Interviewer: How does a small protein grip a surface that mixes exposed aromatic rings with many acidic side chains and a few basic ones? That is the problem posed by this site on the dUTPase from Slashvirus, and we start from a 76-residue minibinder.

The target sequence is: MKLEELFALQSQLDEHIIKTKGLTKSQQMTDKKVIAFKVEFGEFLNEVKDFKFWSNKPMSEKEVVLEEFVDGIHFLLTVSLDRQYDRWIKEVEGEYYVKTKTLDQLSMEVFNNRLTSAGEVTDAFEMMLAIAHKLGFSEEDILAAYDRKNGINHDRQDQGY

The starting binder is: QRLEDFNPRTIPISLVRRFFIYLAERYGDSDPEAAAYFEAILSAPSEALARSTAAEFFERLPLPDREELLRRALLQ

Designer: Rings offer nonpolar surface to cover, while charges need partners or water. The binder's first helix runs along the site, with R17 pairing with target E91 and E93, R18 with target D123, and D29 with target R87. Its second helix lies against target W88. Nothing here has been made or assayed, so every structure and outcome is a prediction. Each round edits the best design so far, which I call the template.

Interviewer: What does A24G do?

Designer: It is predicted to boost binding. In the binder's first helix, alanine rests against target W88, whereas glycine forms a backbone hydrogen bond to it. Binder E25 also gains contact with target Y85. Glycine usually costs a helix some stability, but removing the methyl group may let this one sit closer. The edit enters the template.

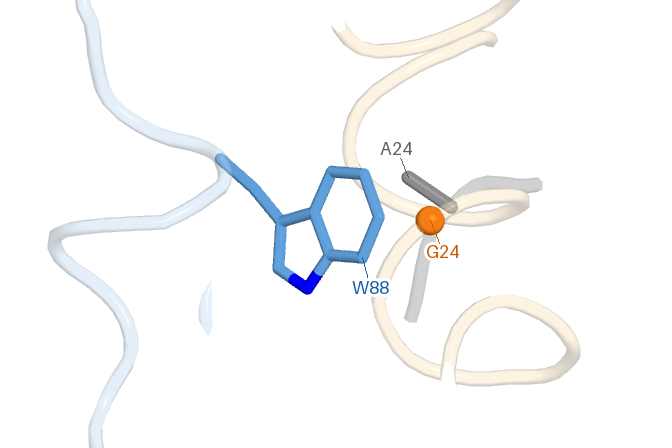
A24G beside target W88, with the old side chain gray, the new one orange and target residues blue, as in all the close-ups. Each close-up shows one of several predicted models, with close polar atoms joined by dashes; some don't hold up in repeat predictions, and the text doesn't count them.

Interviewer: And E39L/E47R?

Designer: The pair ranks higher, and both edits are kept. In the second helix, leucine gives up glutamate's salt bridge to target R87 but stays against W88, a natural partner for a nonpolar side chain. In the third helix, E47 has no lasting contact, while arginine forms salt bridges with target E93 and E95. Either edit could account for the gain.

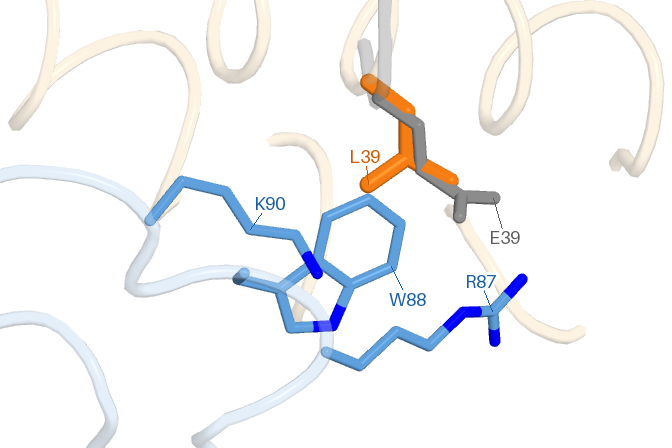
E39L with target R87, W88 and K90.

Interviewer: How does R18K compare?

Designer: It ranks level with the template, which stays as it is. Lysine preserves the first helix's salt bridge to target D123 but loses arginine's contact with G119 and T122. That suggests the charge matters more than the extra surface.

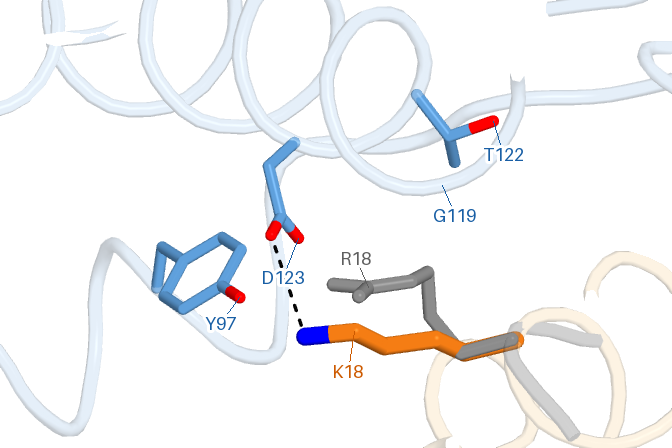
R18K with target Y97, G119, T122 and D123.

Interviewer: What about R17L/R18I?

Designer: That is predicted to diminish binding sharply. The two binder arginines pair with target E91, E93 and D123, and with both replaced, no reliable binding arrangement emerges. Hydrocarbon side chains cannot compensate those carboxylates, which is a likely cause, though the two losses cannot be separated.

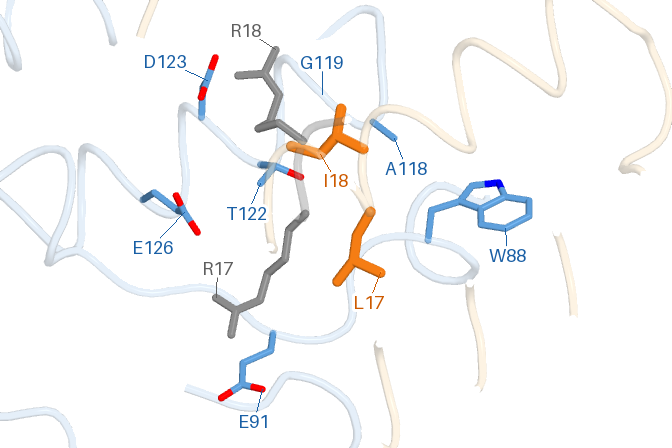
R17L/R18I laid onto the earlier pose, near target E91, T122 and D123.

Interviewer: Where does A35M/F38Y land?

Designer: Far lower than the template. Both positions are in the second helix, where A35 grazes target R87 and W88, and F38 grazes W88. The variant cannot be placed with confidence. Larger side chains might crowd the interface or disturb the binder's fold, but such faint contacts don't settle it.

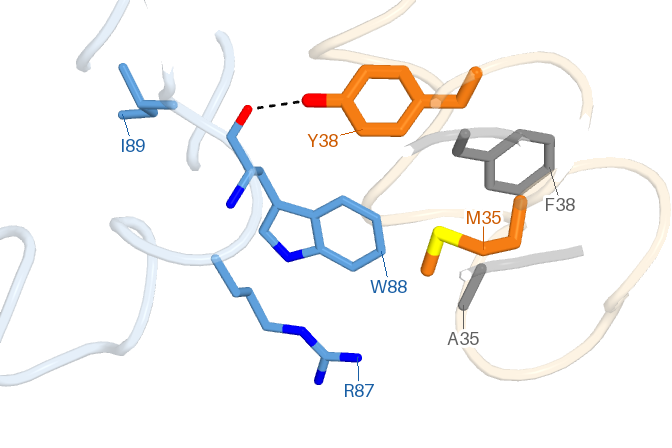
A35M/F38Y with target R87, W88 and I89.

Interviewer: What happens with R18E/R47E?

Designer: It ranks much lower, and its position on the target becomes uncertain. In the template, binder R18 pairs with target D123, and R47 with E93 and E95. Glutamates would put negative charge opposite both acidic patches, so repulsion is a reasonable inference.

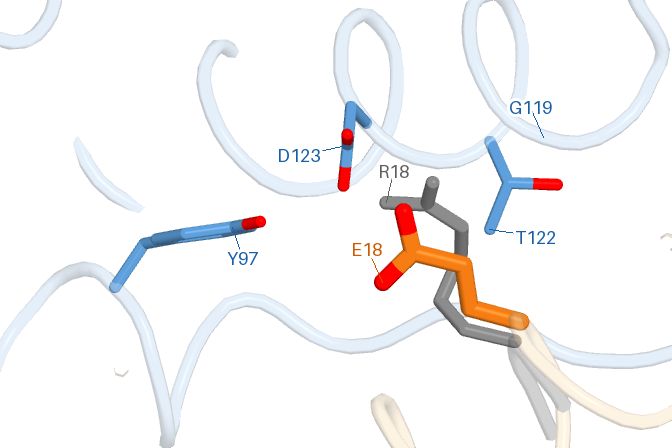
R18E laid onto the earlier pose, with target Y97, G119, T122 and D123.

Interviewer: And I11V/R18K?

Designer: This combination is predicted to boost binding and becomes the template. Lysine again holds target D123 while giving up G119 and T122. Position 11, in the loop before the first helix, makes no persistent target contact as either isoleucine or valine. Since R18K alone is neutral, the gain seems to come from I11V or the pairing, for reasons the contacts don't show.

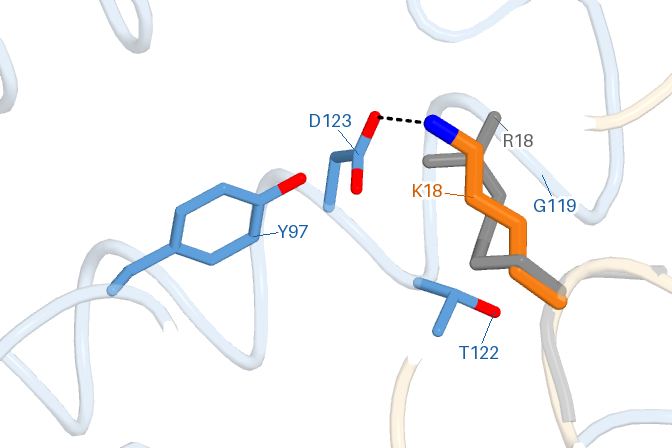
R18K with target Y97, G119, T122 and D123.

Interviewer: Does L39I change anything?

Designer: The ranking hardly moves, so leucine stays. Isoleucine lies against target W88 as leucine does, and binder A35 makes fuller contact with that ring. Either nonpolar shape appears to suit this position.

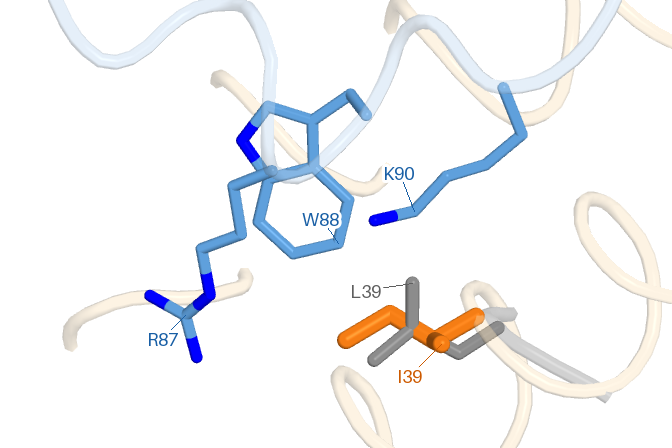
L39I with target R87, W88 and K90.

Interviewer: What comes of A35I/S43W?

Designer: A large drop in rank. In the template's second helix, A35 brushes target R87 and W88, and S43 brushes K90. Neither larger replacement keeps a dependable contact. The binder shifts on the target, and its E25 loses target Y85. The added bulk may be incompatible with the original seating.

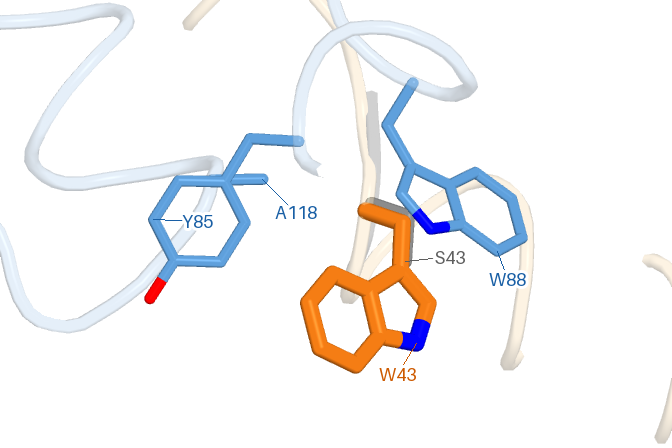
S43W, with the old binder laid onto the new pose, and target Y85, W88 and A118.

Interviewer: How does E25K/F38E fare?

Designer: It is predicted to diminish binding greatly, leaving no trustworthy model of the complex. Binder E25, in the first helix, lies against target Y85, S117 and A118 and hydrogen-bonds to the A118 backbone. Lysine cannot accept a hydrogen bond as a carboxylate does. F38 only skims target W88, but a charge there could upset the binder's own packing, so either edit may be responsible.

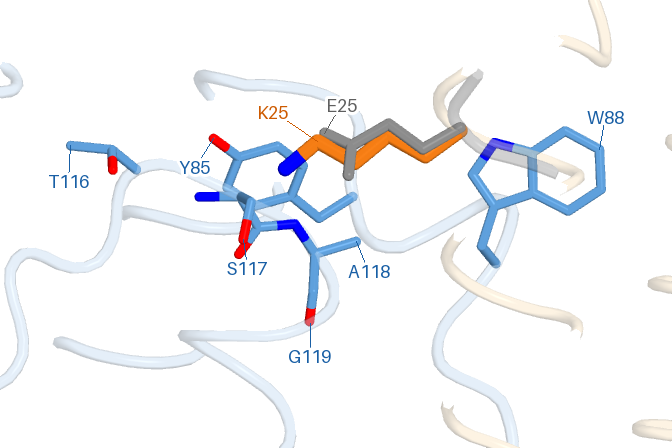
E25K laid onto the earlier pose, near target Y85, S117 and A118.

Interviewer: And I13L/K18A?

Designer: That ranks far lower, with no clear placement for the binder. I13, in the first helix, has only marginal contact with target E93, and leucine is a conservative replacement. Alanine, however, cannot make K18's salt bridge to target D123. I suspect that loss, although the pair doesn't isolate it.

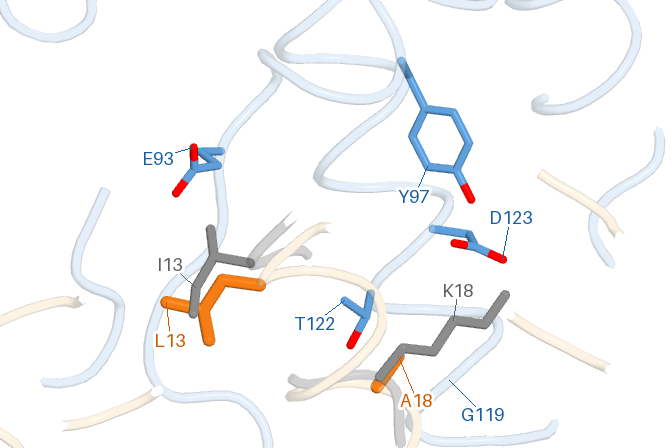
I13L/K18A laid onto the earlier pose, near target E93, T122 and D123.

Interviewer: What about I13H/E25M?

Designer: These edits are predicted to diminish binding substantially. Histidine loses isoleucine's slight contact with target E93. Methionine lies against target Y85, W88 and A118, but gives up glutamate's contact with S117 and its backbone hydrogen bond. Elsewhere, binder I21 gains target I89, while binder L15 loses Y96. The new nonpolar contacts apparently don't repay what is lost.

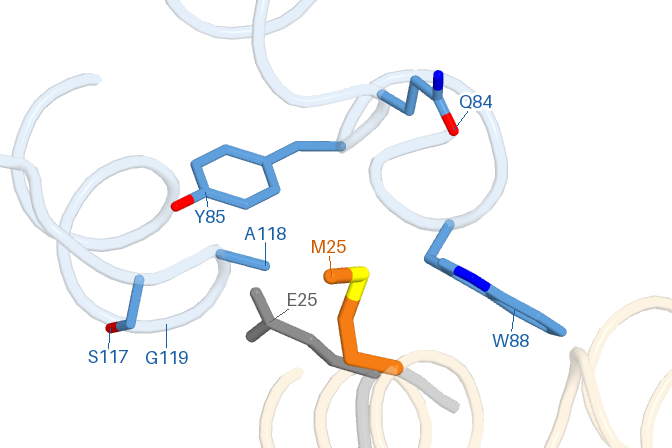
E25M near target Y85, W88, S117 and A118.

Interviewer: Where does E25V/D29Y rank?

Designer: Much lower, and the predicted arrangement is unreliable. Valine cannot reproduce E25's hydrogen bond to target A118, and tyrosine lacks the charge for D29's salt bridge to target R87. Removing both polar links may leave this end of the first helix poorly anchored.

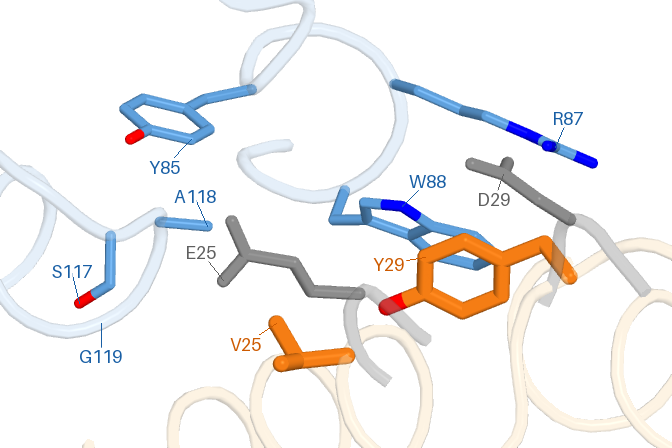
E25V/D29Y laid onto the earlier pose, near target Y85, R87, S117 and A118.

Interviewer: What is the effect of P12F/K18R?

Designer: Predicted binding is essentially unchanged, and neither edit is kept. In the binder's loop, proline touches target Y96, while phenylalanine also reaches E95 and K99. Arginine retains the D123 salt bridge, lies more closely against that residue and hydrogen-bonds to target Y97. A broader interface does not necessarily rank higher.

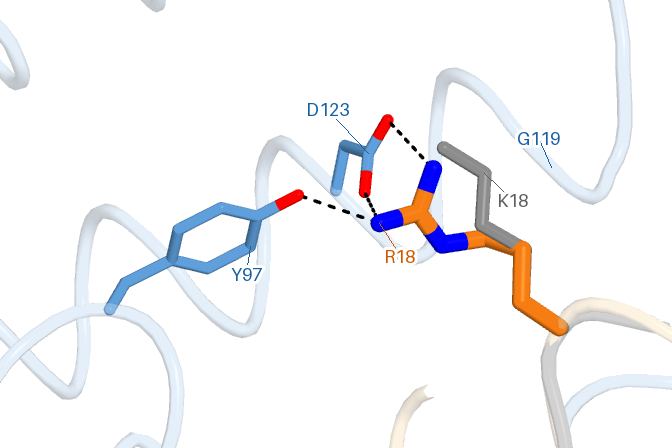
K18R with target Y97, G119 and D123.

Interviewer: And Q1R/R17E?

Designer: It falls far lower in rank, with no convincing bound arrangement. Q1, at the binder's N-terminus, only grazes target Y96. R17 rests against target E91 and pairs with both E91 and E93, so a glutamate there would face two like charges. That reversal is the likelier cause, though Q1R may contribute.

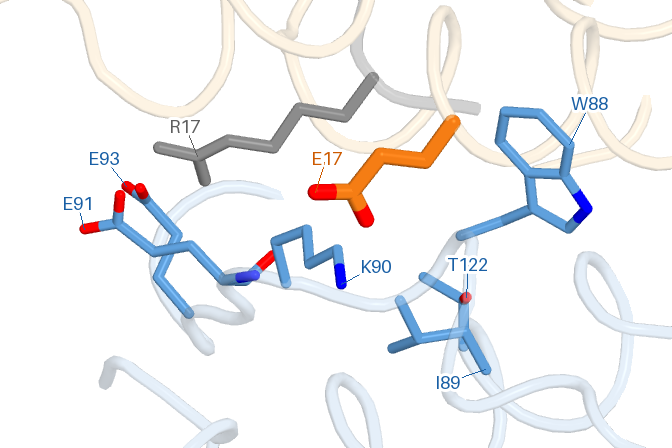
R17E laid onto the earlier pose, near target K90, E91 and E93.

Interviewer: How does D29N/L39I compare?

Designer: It ranks alongside the template without replacing it. Asparagine turns the salt bridge with target R87 into a hydrogen bond, and isoleucine keeps W88. Binder A35 gains contact with W88, and binder Q76 hydrogen-bonds to target S117. As L39I alone is neutral, position 29 seems to manage with an uncharged polar group.

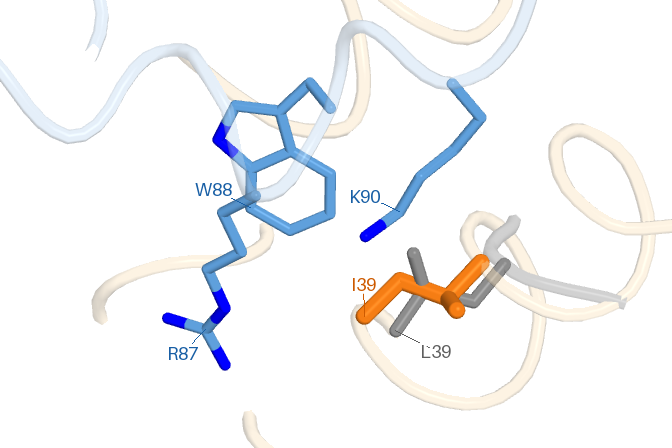
L39I with target R87, W88 and K90.

Interviewer: What does L15E/R47I do?

Designer: It is predicted to diminish binding. Leucine in the first helix covers target Y96, which glutamate scarcely reaches. Isoleucine at 47 loses the salt bridge to target E93, the one arginine holds in this template, and finds no substitute. A nonpolar contact and a charge pair fall away together, and either could matter.

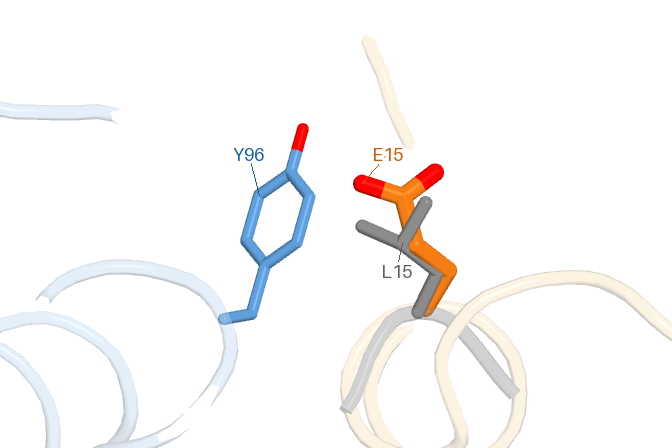
L15E beside target Y96.

Interviewer: And G24Y?

Designer: This single edit ranks far lower. In the current template, glycine makes only light contact with target W88, and with tyrosine the binder has no dependable placement. Given that glycine also outranks alanine, I infer that there is very little room for a side chain here.

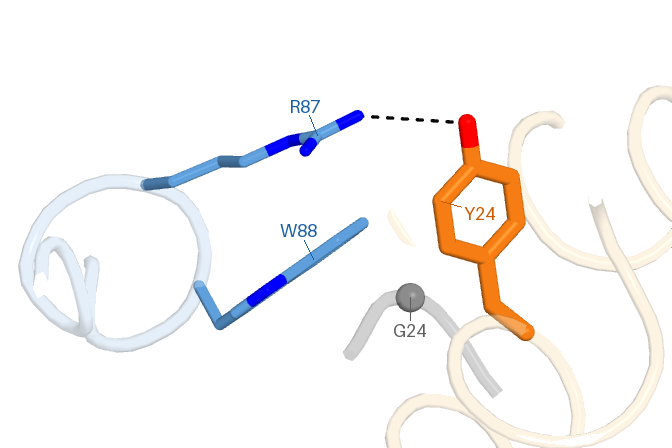
G24Y with target R87 and W88.

Interviewer: What about I13M/S43A?

Designer: Its rank is about the same, so the template stands. Methionine brushes target E93 as isoleucine does, and alanine brushes target K90 as serine does. Both positions look peripheral enough to accept these modest changes.

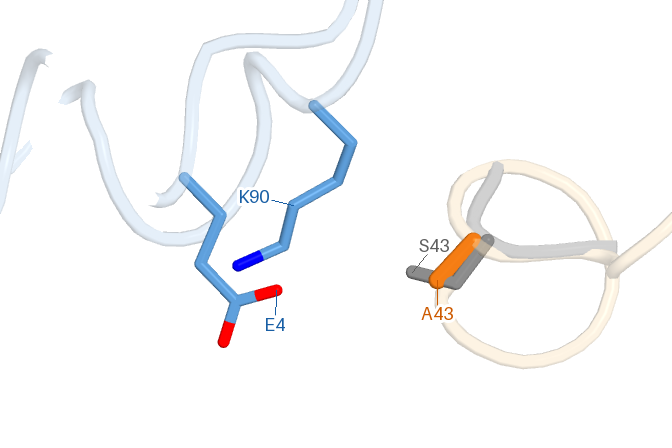
S43A with target E4 and K90.

Interviewer: Which design is best overall?

Designer: The template from round seven, carrying I11V/R18K/A24G/E39L/E47R. It ranks far higher than the starting binder, and its interface is predicted with confidence.

Its sequence is: QRLEDFNPRTVPISLVRKFFIYLGERYGDSDPEAAAYFLAILSAPSRALARSTAAEFFERLPLPDREELLRRALLQ

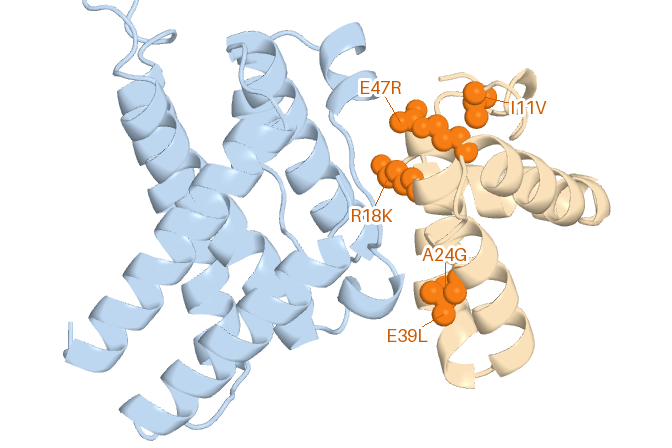
The final complex, with the target pale blue, the binder pale orange and the side chains that differ from the start as orange spheres.

Interviewer: So what does this target want from a binder?

Designer: The predictions favor positive charge facing its acidic patches: binder R17 against target E91 and E93, lysine or arginine at 18 against D123, and R47 against E93. They favor nonpolar cover for its rings, with binder P12 and L15 on target Y96, and I21, L42 and leucine or isoleucine at 39 around W88. Position 24, next to that tryptophan, does best as glycine.

Polar links complete the modelled interface. Binder S14 hydrogen-bonds to target E126, E25 to the backbone of A118, and aspartate or asparagine at 29 engages R87.

The clearest thing to avoid is bulk at 24. The predictions also disfavor removing or reversing the positive charges, replacing E25 and enlarging A35, although those warnings rest on paired edits, where the share of each remains uncertain.